# Redesigning a minibinder against a Spo0E family phosphatase

The target was an aspartyl-phosphate phosphatase of the Spo0E family, from Bacillaceae.

Target sequence: MESSQSLILTANQLLSHIEYLRKRLINLGLTYGFDHENTLIASQELDVYILAYQEMNSKLSLQTCS

Starting binder sequence: QLLRLRRLRSAKSPSAQVAARLYNAILILNPEVEEEYENMEYEEDDKEIIELLKALGFTPDDFESEEEFRDFVKVIRILKKAIEAQ

All structures, and all verdicts on whether binding rose, fell or held, were computed rather than measured.

## 1. Gln17Asn/Ala25Gln/Ile28Asp/Leu29Ala

The first variant changed four residues in the binder's second helix. Gln17 had only grazed target Leu40, but Ala25 had rested on target Arg22 and Leu46, Ile28 on Ile18, Ile50 and Tyr53, and Leu29 on Leu15, Ile18 and Glu19.

When assessed, this binder was predicted to fall far short of the starting design, which remained the incumbent. It could not be placed reliably on the target. Most likely, shortening one hydrophobic side chain and putting a charge in place of another undid the packing, though the four effects could not be separated.

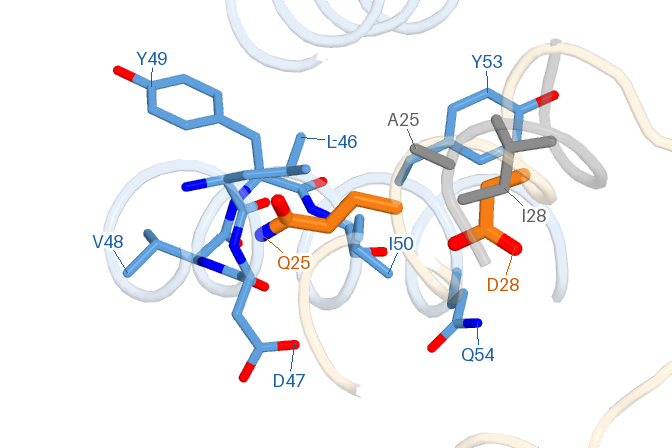
Ala25Gln and Ile28Asp laid onto the earlier pose near target Leu46, Ile50 and Tyr53, with old side chains gray, new ones orange and target residues blue. Throughout, dashed lines are the polar contacts of just the one model drawn; the discussion ignores those that don't recur across predictions.

## 2. Ala25Met

Next came a single substitution, at the small binder alanine that sat against target Arg22 and Leu46.

Predicted engagement of the target waned, and no dependable binding arrangement emerged. An alanine lets helices approach closely, so methionine may simply have needed more room than the site offered.

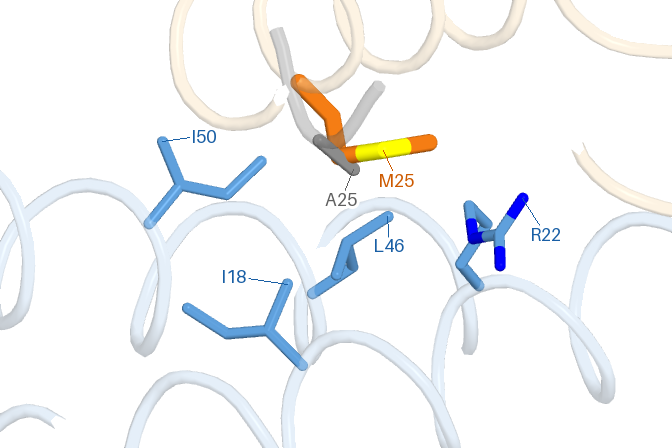
Ala25Met among target Ile18, Arg22, Leu46 and Ile50.

## 3. Leu52Val

Leu52, in the binder's fourth helix, had made no lasting contact with the target.

With valine there, the modelled complex seemed about as tightly bound, and the incumbent stayed. Val52 also kept off the target. Elsewhere, binder Pro14 and Gln17 gained contacts with target Asp35 and Leu40, while binder Leu22 and Ile83 lost theirs with Phe34 and Ile26. Perhaps these shifts offset one another.

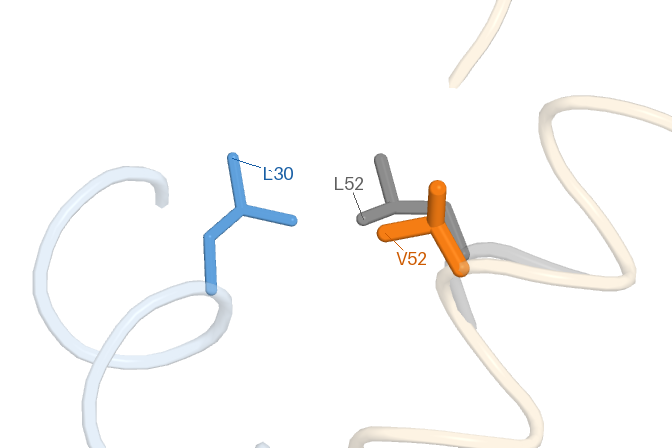
Leu52Val near target Leu30, with the old binder laid onto the new pose.

## 4. Ala25Tyr/Leu29Arg

Here a ring replaced the binder alanine beside target Arg22 and Leu46, and a charged side chain replaced the leucine on target Leu15, Ile18 and Glu19.

The binder was predicted to underperform the incumbent, and its position was uncertain. You might have hoped for a salt bridge to target Glu19, but crowding by tyrosine or the loss of leucine's packing probably mattered more.

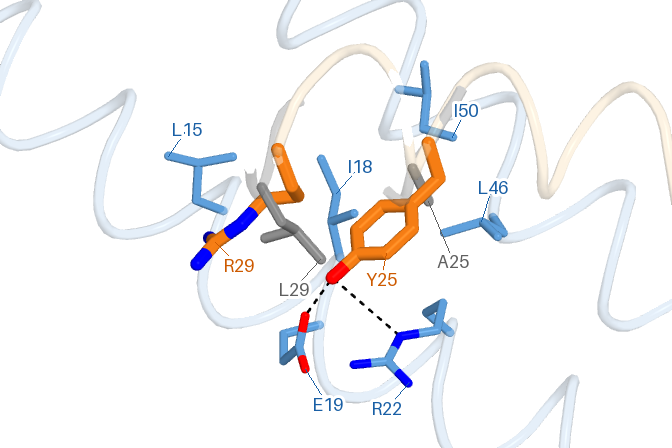
Ala25Tyr and Leu29Arg with target Leu15, Ile18, Glu19, Arg22 and Leu46.

## 5. Arg21Gln/Leu22Lys

These neighbours in the binder's second helix had different jobs. Arg21 had formed a salt bridge with target Asp47, hydrogen-bonded to Ser43 and leaned on Gln44. Leu22 had nestled among target Leu25, Ile26 and Phe34.

Computed engagement dropped sharply, leaving no trustworthy picture of the complex. The pair removed a matched charge and brought a new one to a hydrophobic patch, and either could have been costly.

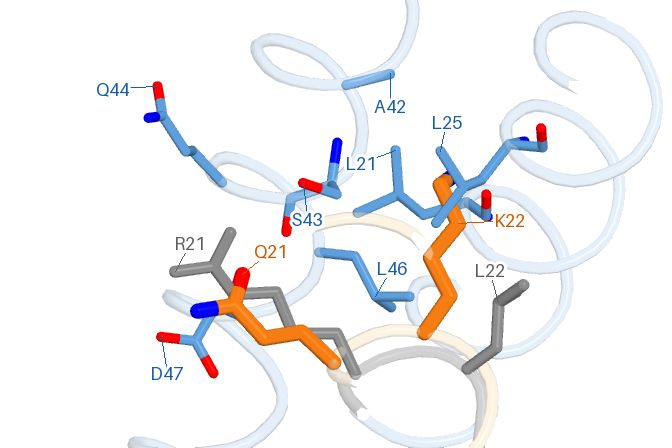
Arg21Gln and Leu22Lys laid onto the earlier pose, near target Leu25, Ser43, Gln44 and Asp47.

## 6. Ile28Ala/Leu56Lys

Binder Ile28 had covered target Ile18, Ile50 and Tyr53, while Leu56 had reached from the fourth helix to target Phe34.

With both replaced, the complex was expected to be more loosely bound, and the new contacts could not be established. Alanine was plausibly too short for the first patch, and lysine too polar for the second.

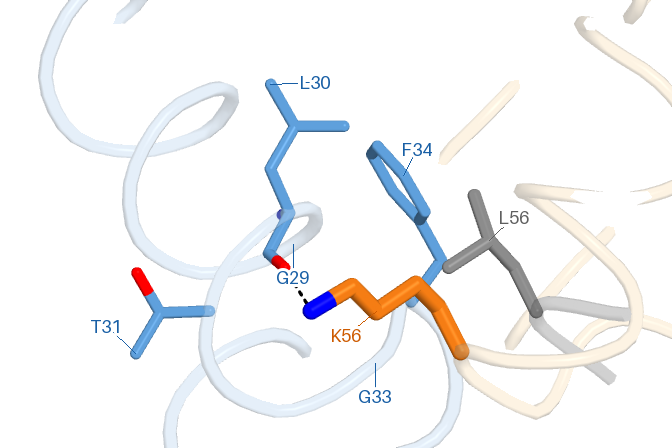
Leu56Lys near target Leu30 and Phe34.

## 7. Leu2Glu/Gln17Met/Leu22Gln/Leu56Val

This variant spanned three binder helices. Leu2 had touched target Gln54, Gln17 had brushed target Leu40, and Leu22 and Leu56 had shared target Phe34, with Leu22 also meeting Leu25 and Ile26.

The assessment predicted a poorer binder than the incumbent, without a settled placement. A polar glutamine at position 22 was a reasonable suspect, given its oily surroundings, but three other substitutions came with it.

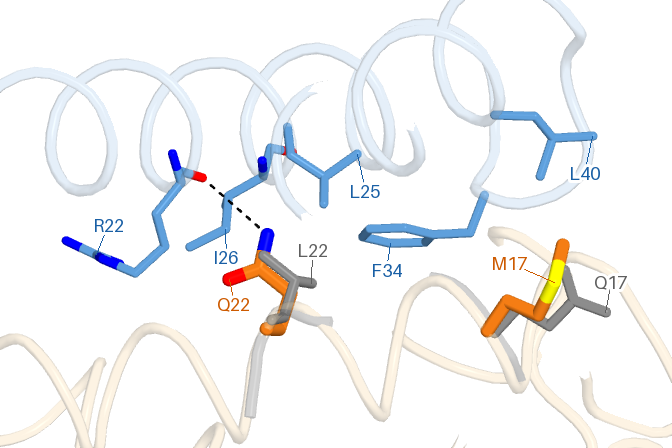
Leu22Gln and Gln17Met with target Leu25, Ile26, Phe34 and Leu40.

## 8. Gln1Tyr/Ile28Gln

Gln1, at the very start of the binder, had no regular partner, whereas Ile28 had lain against target Ile18, Ile50 and Tyr53.

Engagement was predicted to weaken, and the geometry of the complex was unresolved. Position 28 seemed the likelier cause, because a buried glutamine amide needs hydrogen bonds that a largely hydrophobic patch can rarely supply.

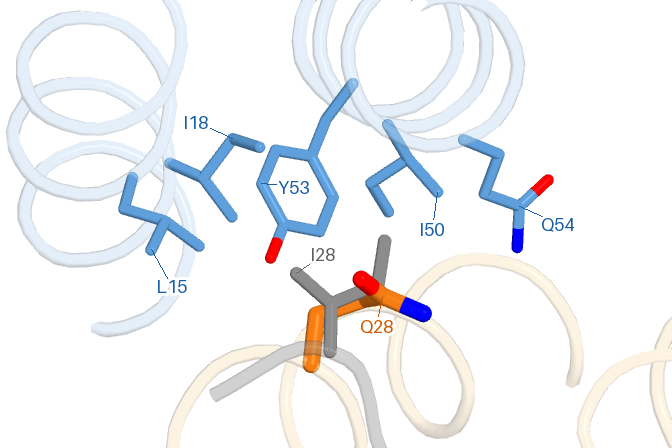
Ile28Gln facing target Ile18, Ile50 and Tyr53.

## 9. Arg21Ala/Ile26Leu/Leu79Phe/Gln86Leu

Binder Arg21 had held target Ser43, Gln44 and Asp47. The other three had only skimmed the target: Ile26 at Arg22, Leu79 at the target's own Ile26, and Gln86 at Arg22 and Lys23.

With these substitutions, the computed complex seemed looser and had no reliable arrangement. Losing the arginine's salt bridge and hydrogen bond was the simplest explanation, though that was not tested alone.

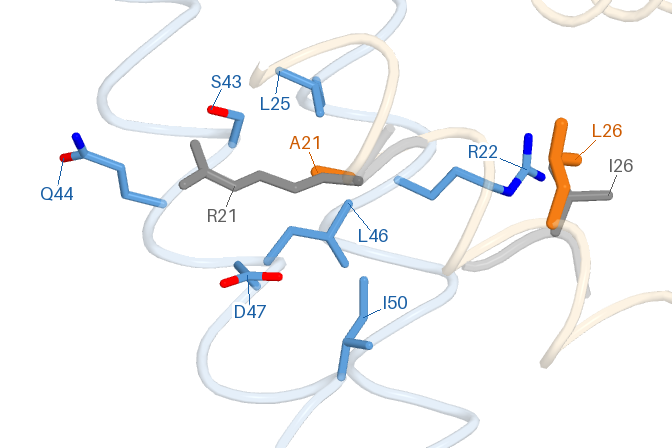
Arg21Ala and Ile26Leu near target Arg22, Ser43, Gln44 and Asp47.

## 10. Ser15Ala/Leu56Phe

Both of these binder positions faced a loop of the target. Ser15 had touched Phe34 and Asp35 in that loop, and Leu56 had touched Phe34.

This binder was predicted to outperform the incumbent by a wide margin, and it took over. Ala15 kept only Asp35, and Phe56 lay against Phe34, which binder Val18 and Phe58 no longer touched. Farther away, binder Ile83 gained target Leu30, and Gln86 settled against target Lys23, hydrogen-bonding to its backbone.

Why might that help? Two aromatic rings can share a broad surface, and alanine favors a helix more than serine does. Either or both could have seated the binder better.

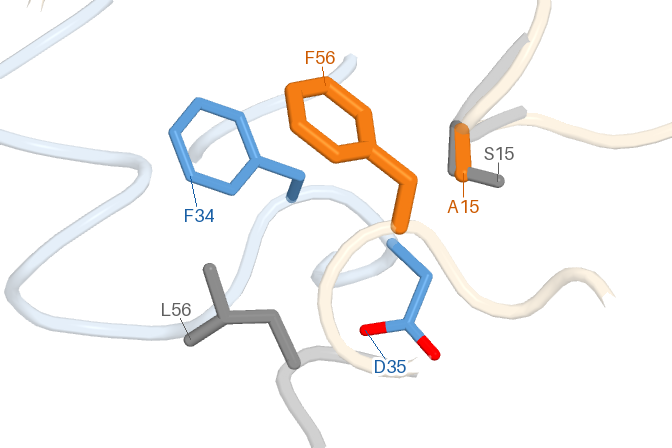
Ser15Ala and Leu56Phe beside target Phe34 and Asp35.

## 11. Ile26Val

In the new incumbent, binder Ile26 made only glancing contact with target Arg22.

Predicted engagement persisted essentially unchanged, and the substitution was not kept. Valine grazed the same arginine, suggesting that the missing methyl group had contributed little.

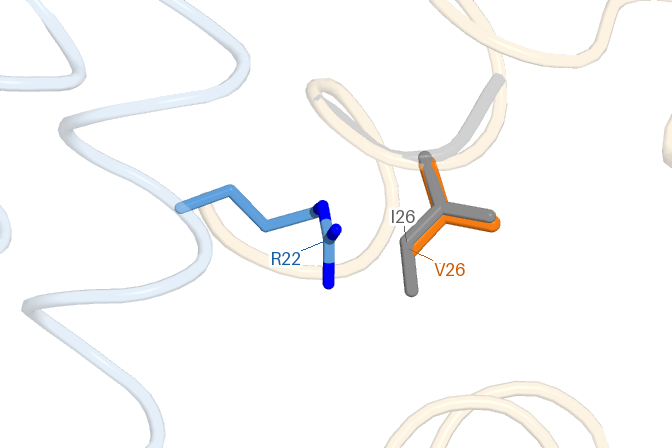
Ile26Val next to target Arg22.

## 12. Asn24Tyr/Ile83Leu

Binder Asn24 had rested on target Ile50, and Ile83, in the fifth helix, on target Ile26 and Leu30.

With this pair, the modelled complex seemed much more loosely bound. Tyr24 still met Ile50, but Leu83 kept only Ile26. Binder Gln86 lost hydrogen bonds to target Arg22 and the Lys23 backbone, and binder Leu29 left target Leu15, although Val18 and Leu22 gained contacts. The bulky tyrosine or the differently branched leucine may have shifted the binder on the target.

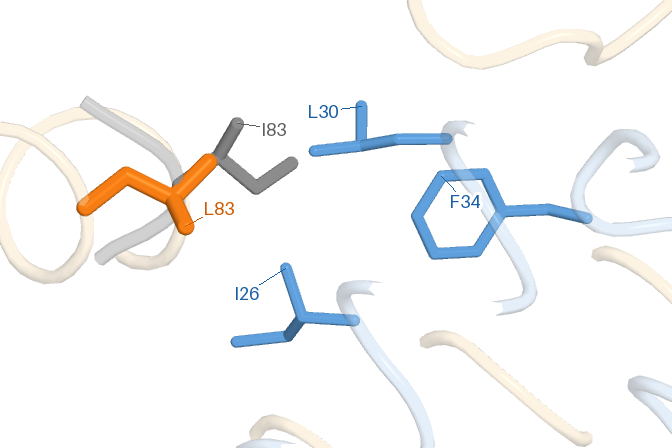
Ile83Leu with target Ile26, Leu30 and Phe34.

## 13. Phe72Met

Phe72 sat in the binder's fifth helix and had no persistent contact with the target.

On assessment, the binder was predicted to beat the incumbent, so Met72 was carried forward. The methionine stayed off the target too, and the contacts did not explain the gain. A change in the binder's internal packing was one possibility.

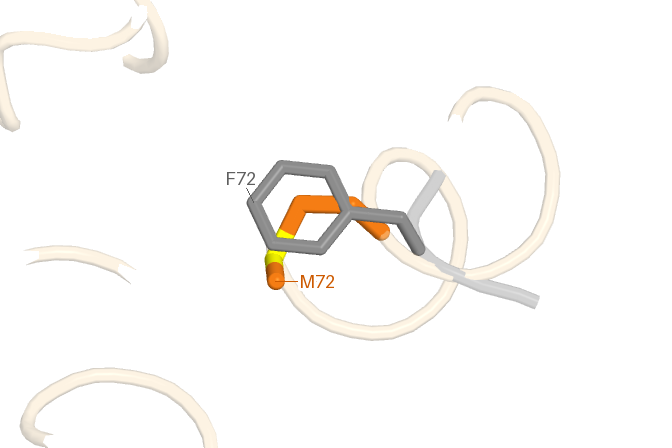
Phe72Met, with no target residue near enough to draw.

## 14. Gln17Arg/Pro60Lys

This variant added two positive charges to the binder. Gln17 had just reached target Leu40, and Pro60 had sat in a loop without a target partner.

Computed engagement held about level, and the incumbent stood. Neither new side chain made a stable contact. Binder Arg9 gained a salt bridge to target Asp47 and Ala15 touched target Phe34, with no evident net benefit.

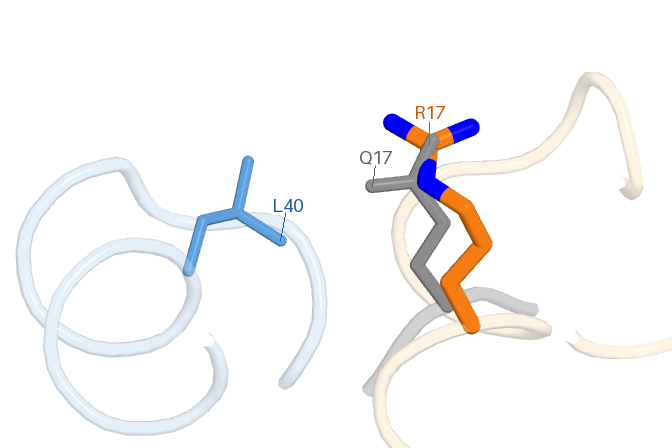
Gln17Arg near target Leu40.

## 15. Val18Met/Asp46Ser/Leu79Ile/Ala82Val

Binder Val18 had sat among target Leu25, Thr39, Leu40 and Ser43, and Ala82 had lightly touched target Arg22 and Ile26. Asp46, in a binder loop, and Leu79, in the fifth helix, had no steady partners on the target.

With all four substitutions, the predicted complex seemed more tightly bound, and this became the incumbent. Met18 kept valine's partners and added target Phe34. Binder Val82 and Leu29 now pressed against target Arg22, while Pro14 lost target Leu40. Methionine's flexible reach and the extra bulk at position 82 plausibly filled spare space, but no single substitution could be credited.

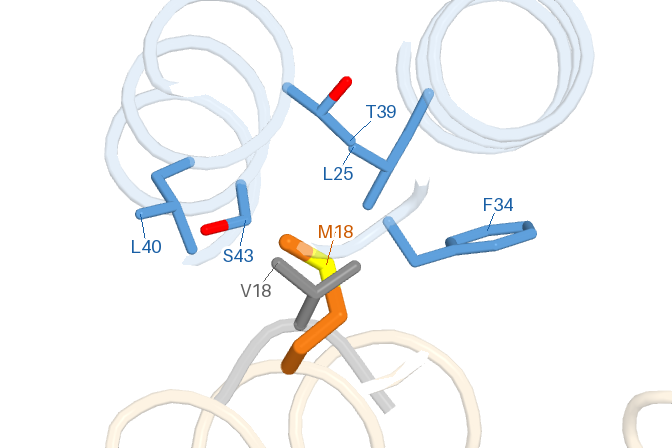
Val18Met among target Leu25, Phe34, Thr39, Leu40 and Ser43.

## 16. Leu29Phe/Gln86Leu

By now, binder Leu29 touched target Leu15, Ile18, Glu19 and Arg22. The binder's terminal Gln86 lay on target Lys23 and Ile26, hydrogen-bonding to the Lys23 backbone and to Asn27.

The variant was predicted to underperform the incumbent. Phe29 lost Arg22 and Leu86 retained only Ile26, although binder Leu5 picked up target Gln54. A leucine side chain cannot make glutamine's hydrogen bonds, which probably hurt, and the ring at position 29 may also have fitted less well.

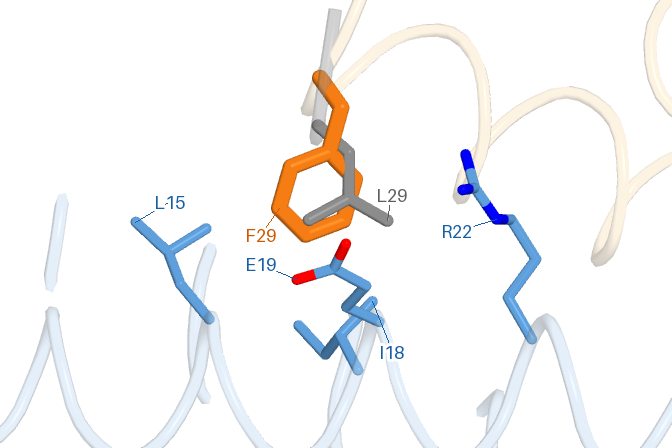
Leu29Phe against target Leu15, Ile18, Glu19 and Arg22.

## 17. Met18Val/Lys54Asn/Ala55Pro/Phe56Ala

Binder Met18 and Phe56 had both contacted target Phe34. Alongside Phe56 in the fourth helix, Ala55 had brushed target Phe34 and Asp35, and Lys54 had no consistent partner.

Modelled engagement waned. Val18 kept methionine's other partners but lost Phe34, as did binder Leu22. Pro55 and Ala56 made no lasting contact, Asn54 only grazed Asp35, and binder Gln86 lost its bond to the target backbone. Uncovering Phe34 was a likely cost, and proline may also have disturbed the helix.

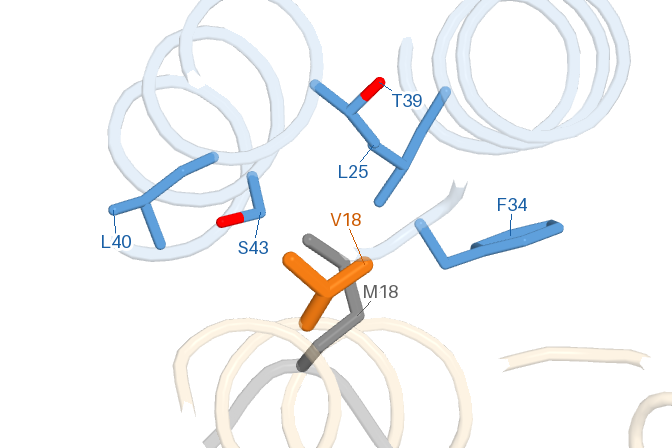
Met18Val with target Leu25, Phe34, Thr39, Leu40 and Ser43.

## 18. Arg6Gln/Phe56Ile

Arg6, in the binder's first helix, had hydrogen-bonded to target Gln54, and Phe56 had lain against target Phe34.

With these two substitutions, the complex was expected to be far more loosely bound. Gln6 lost hold of the target, while Ile56 still touched Phe34. Binder Leu29 and Gln86 parted from target Arg22 and Lys23, respectively. Remember that the Lys23 contacts had appeared in the variant that introduced Phe56. This hinted that the ring helped position the whole binder, although losing Arg6 could also have mattered.

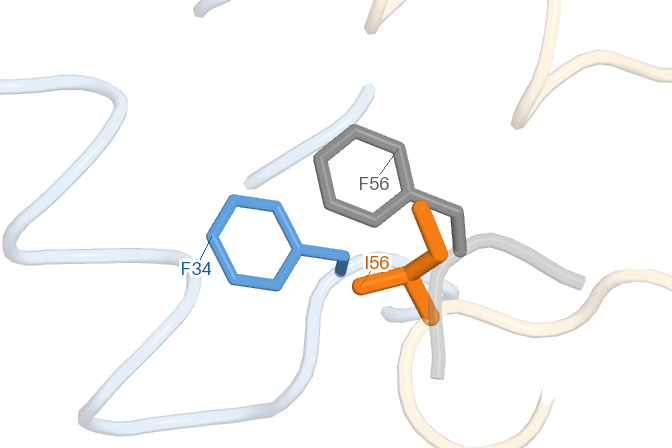
Phe56Ile beside target Phe34.

## 19. Leu22His/Leu29Asn

Here two binder leucines became polar residues. Leu22 had fitted against target Leu25, Ile26 and Phe34, and Leu29 against target Leu15, Ile18, Glu19 and Arg22.

Predicted engagement fell steeply. His22 lost Phe34, and Asn29 kept only Leu15, adding a hydrogen bond to its backbone. Binder Gln86 also lost its hydrogen bonds to target Lys23 and Asn27. The new bond apparently could not repay the loss of so much packing.

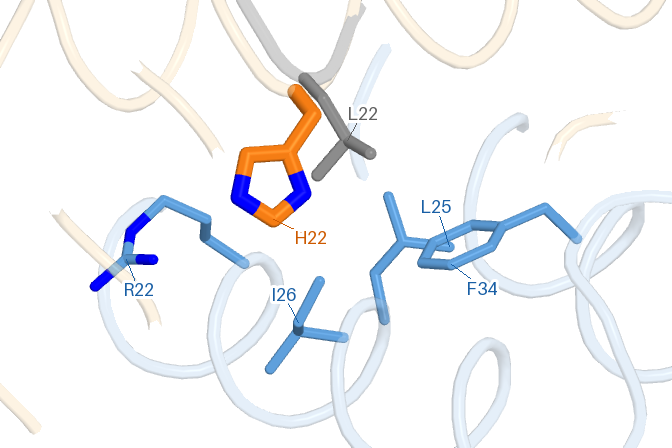
Leu22His near target Arg22, Leu25, Ile26 and Phe34.

## What this target wants from a binder

The best design was variant 15, predicted to bind far better than the start. It carried Ser15Ala/Val18Met/Asp46Ser/Leu56Phe/Phe72Met/Leu79Ile/Ala82Val.

Final binder sequence: QLLRLRRLRSAKSPAAQMAARLYNAILILNPEVEEEYENMEYEEDSKEIIELLKAFGFTPDDFESEEEFRDMVKVIRIIKKVIEAQ

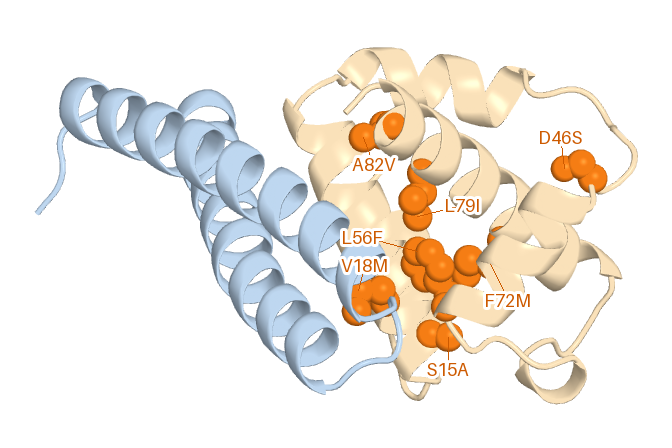
The whole final complex, with the target pale blue, the binder pale orange and side chains that differ from the start as orange spheres.

So what should you take away? The predictions favored a largely hydrophobic face on the binder's second helix. Leu22 met target Leu25, Ile26 and Phe34; Ile28 met target Ile18, Ile50 and Tyr53; and Leu29 met the stretch from target Leu15 to Arg22. Between them, position 25 did best as a small alanine. Around target Phe34, the favored designs placed a long, flexible Met18 and an aromatic Phe56, while Val82 and Ile83 extended the packing over target Arg22, Ile26 and Leu30.

The predictions also favored polar side chains where they had partners: binder Arg21 and Arg9 at target Asp47, Arg6 at target Gln54, and Gln86 at target Lys23 and Asn27. Away from the interface they preferred Met72, the only gain traced to a single substitution.

They disfavored variants with bulk at binder position 25, polar or charged residues at 22, 28 or 29, or the loss of Arg21, Phe56 or Gln86, as well as the Asn24Tyr/Ile83Leu pair. Most of those substitutions came in groups, so the overall pattern was better supported than the role of any one residue.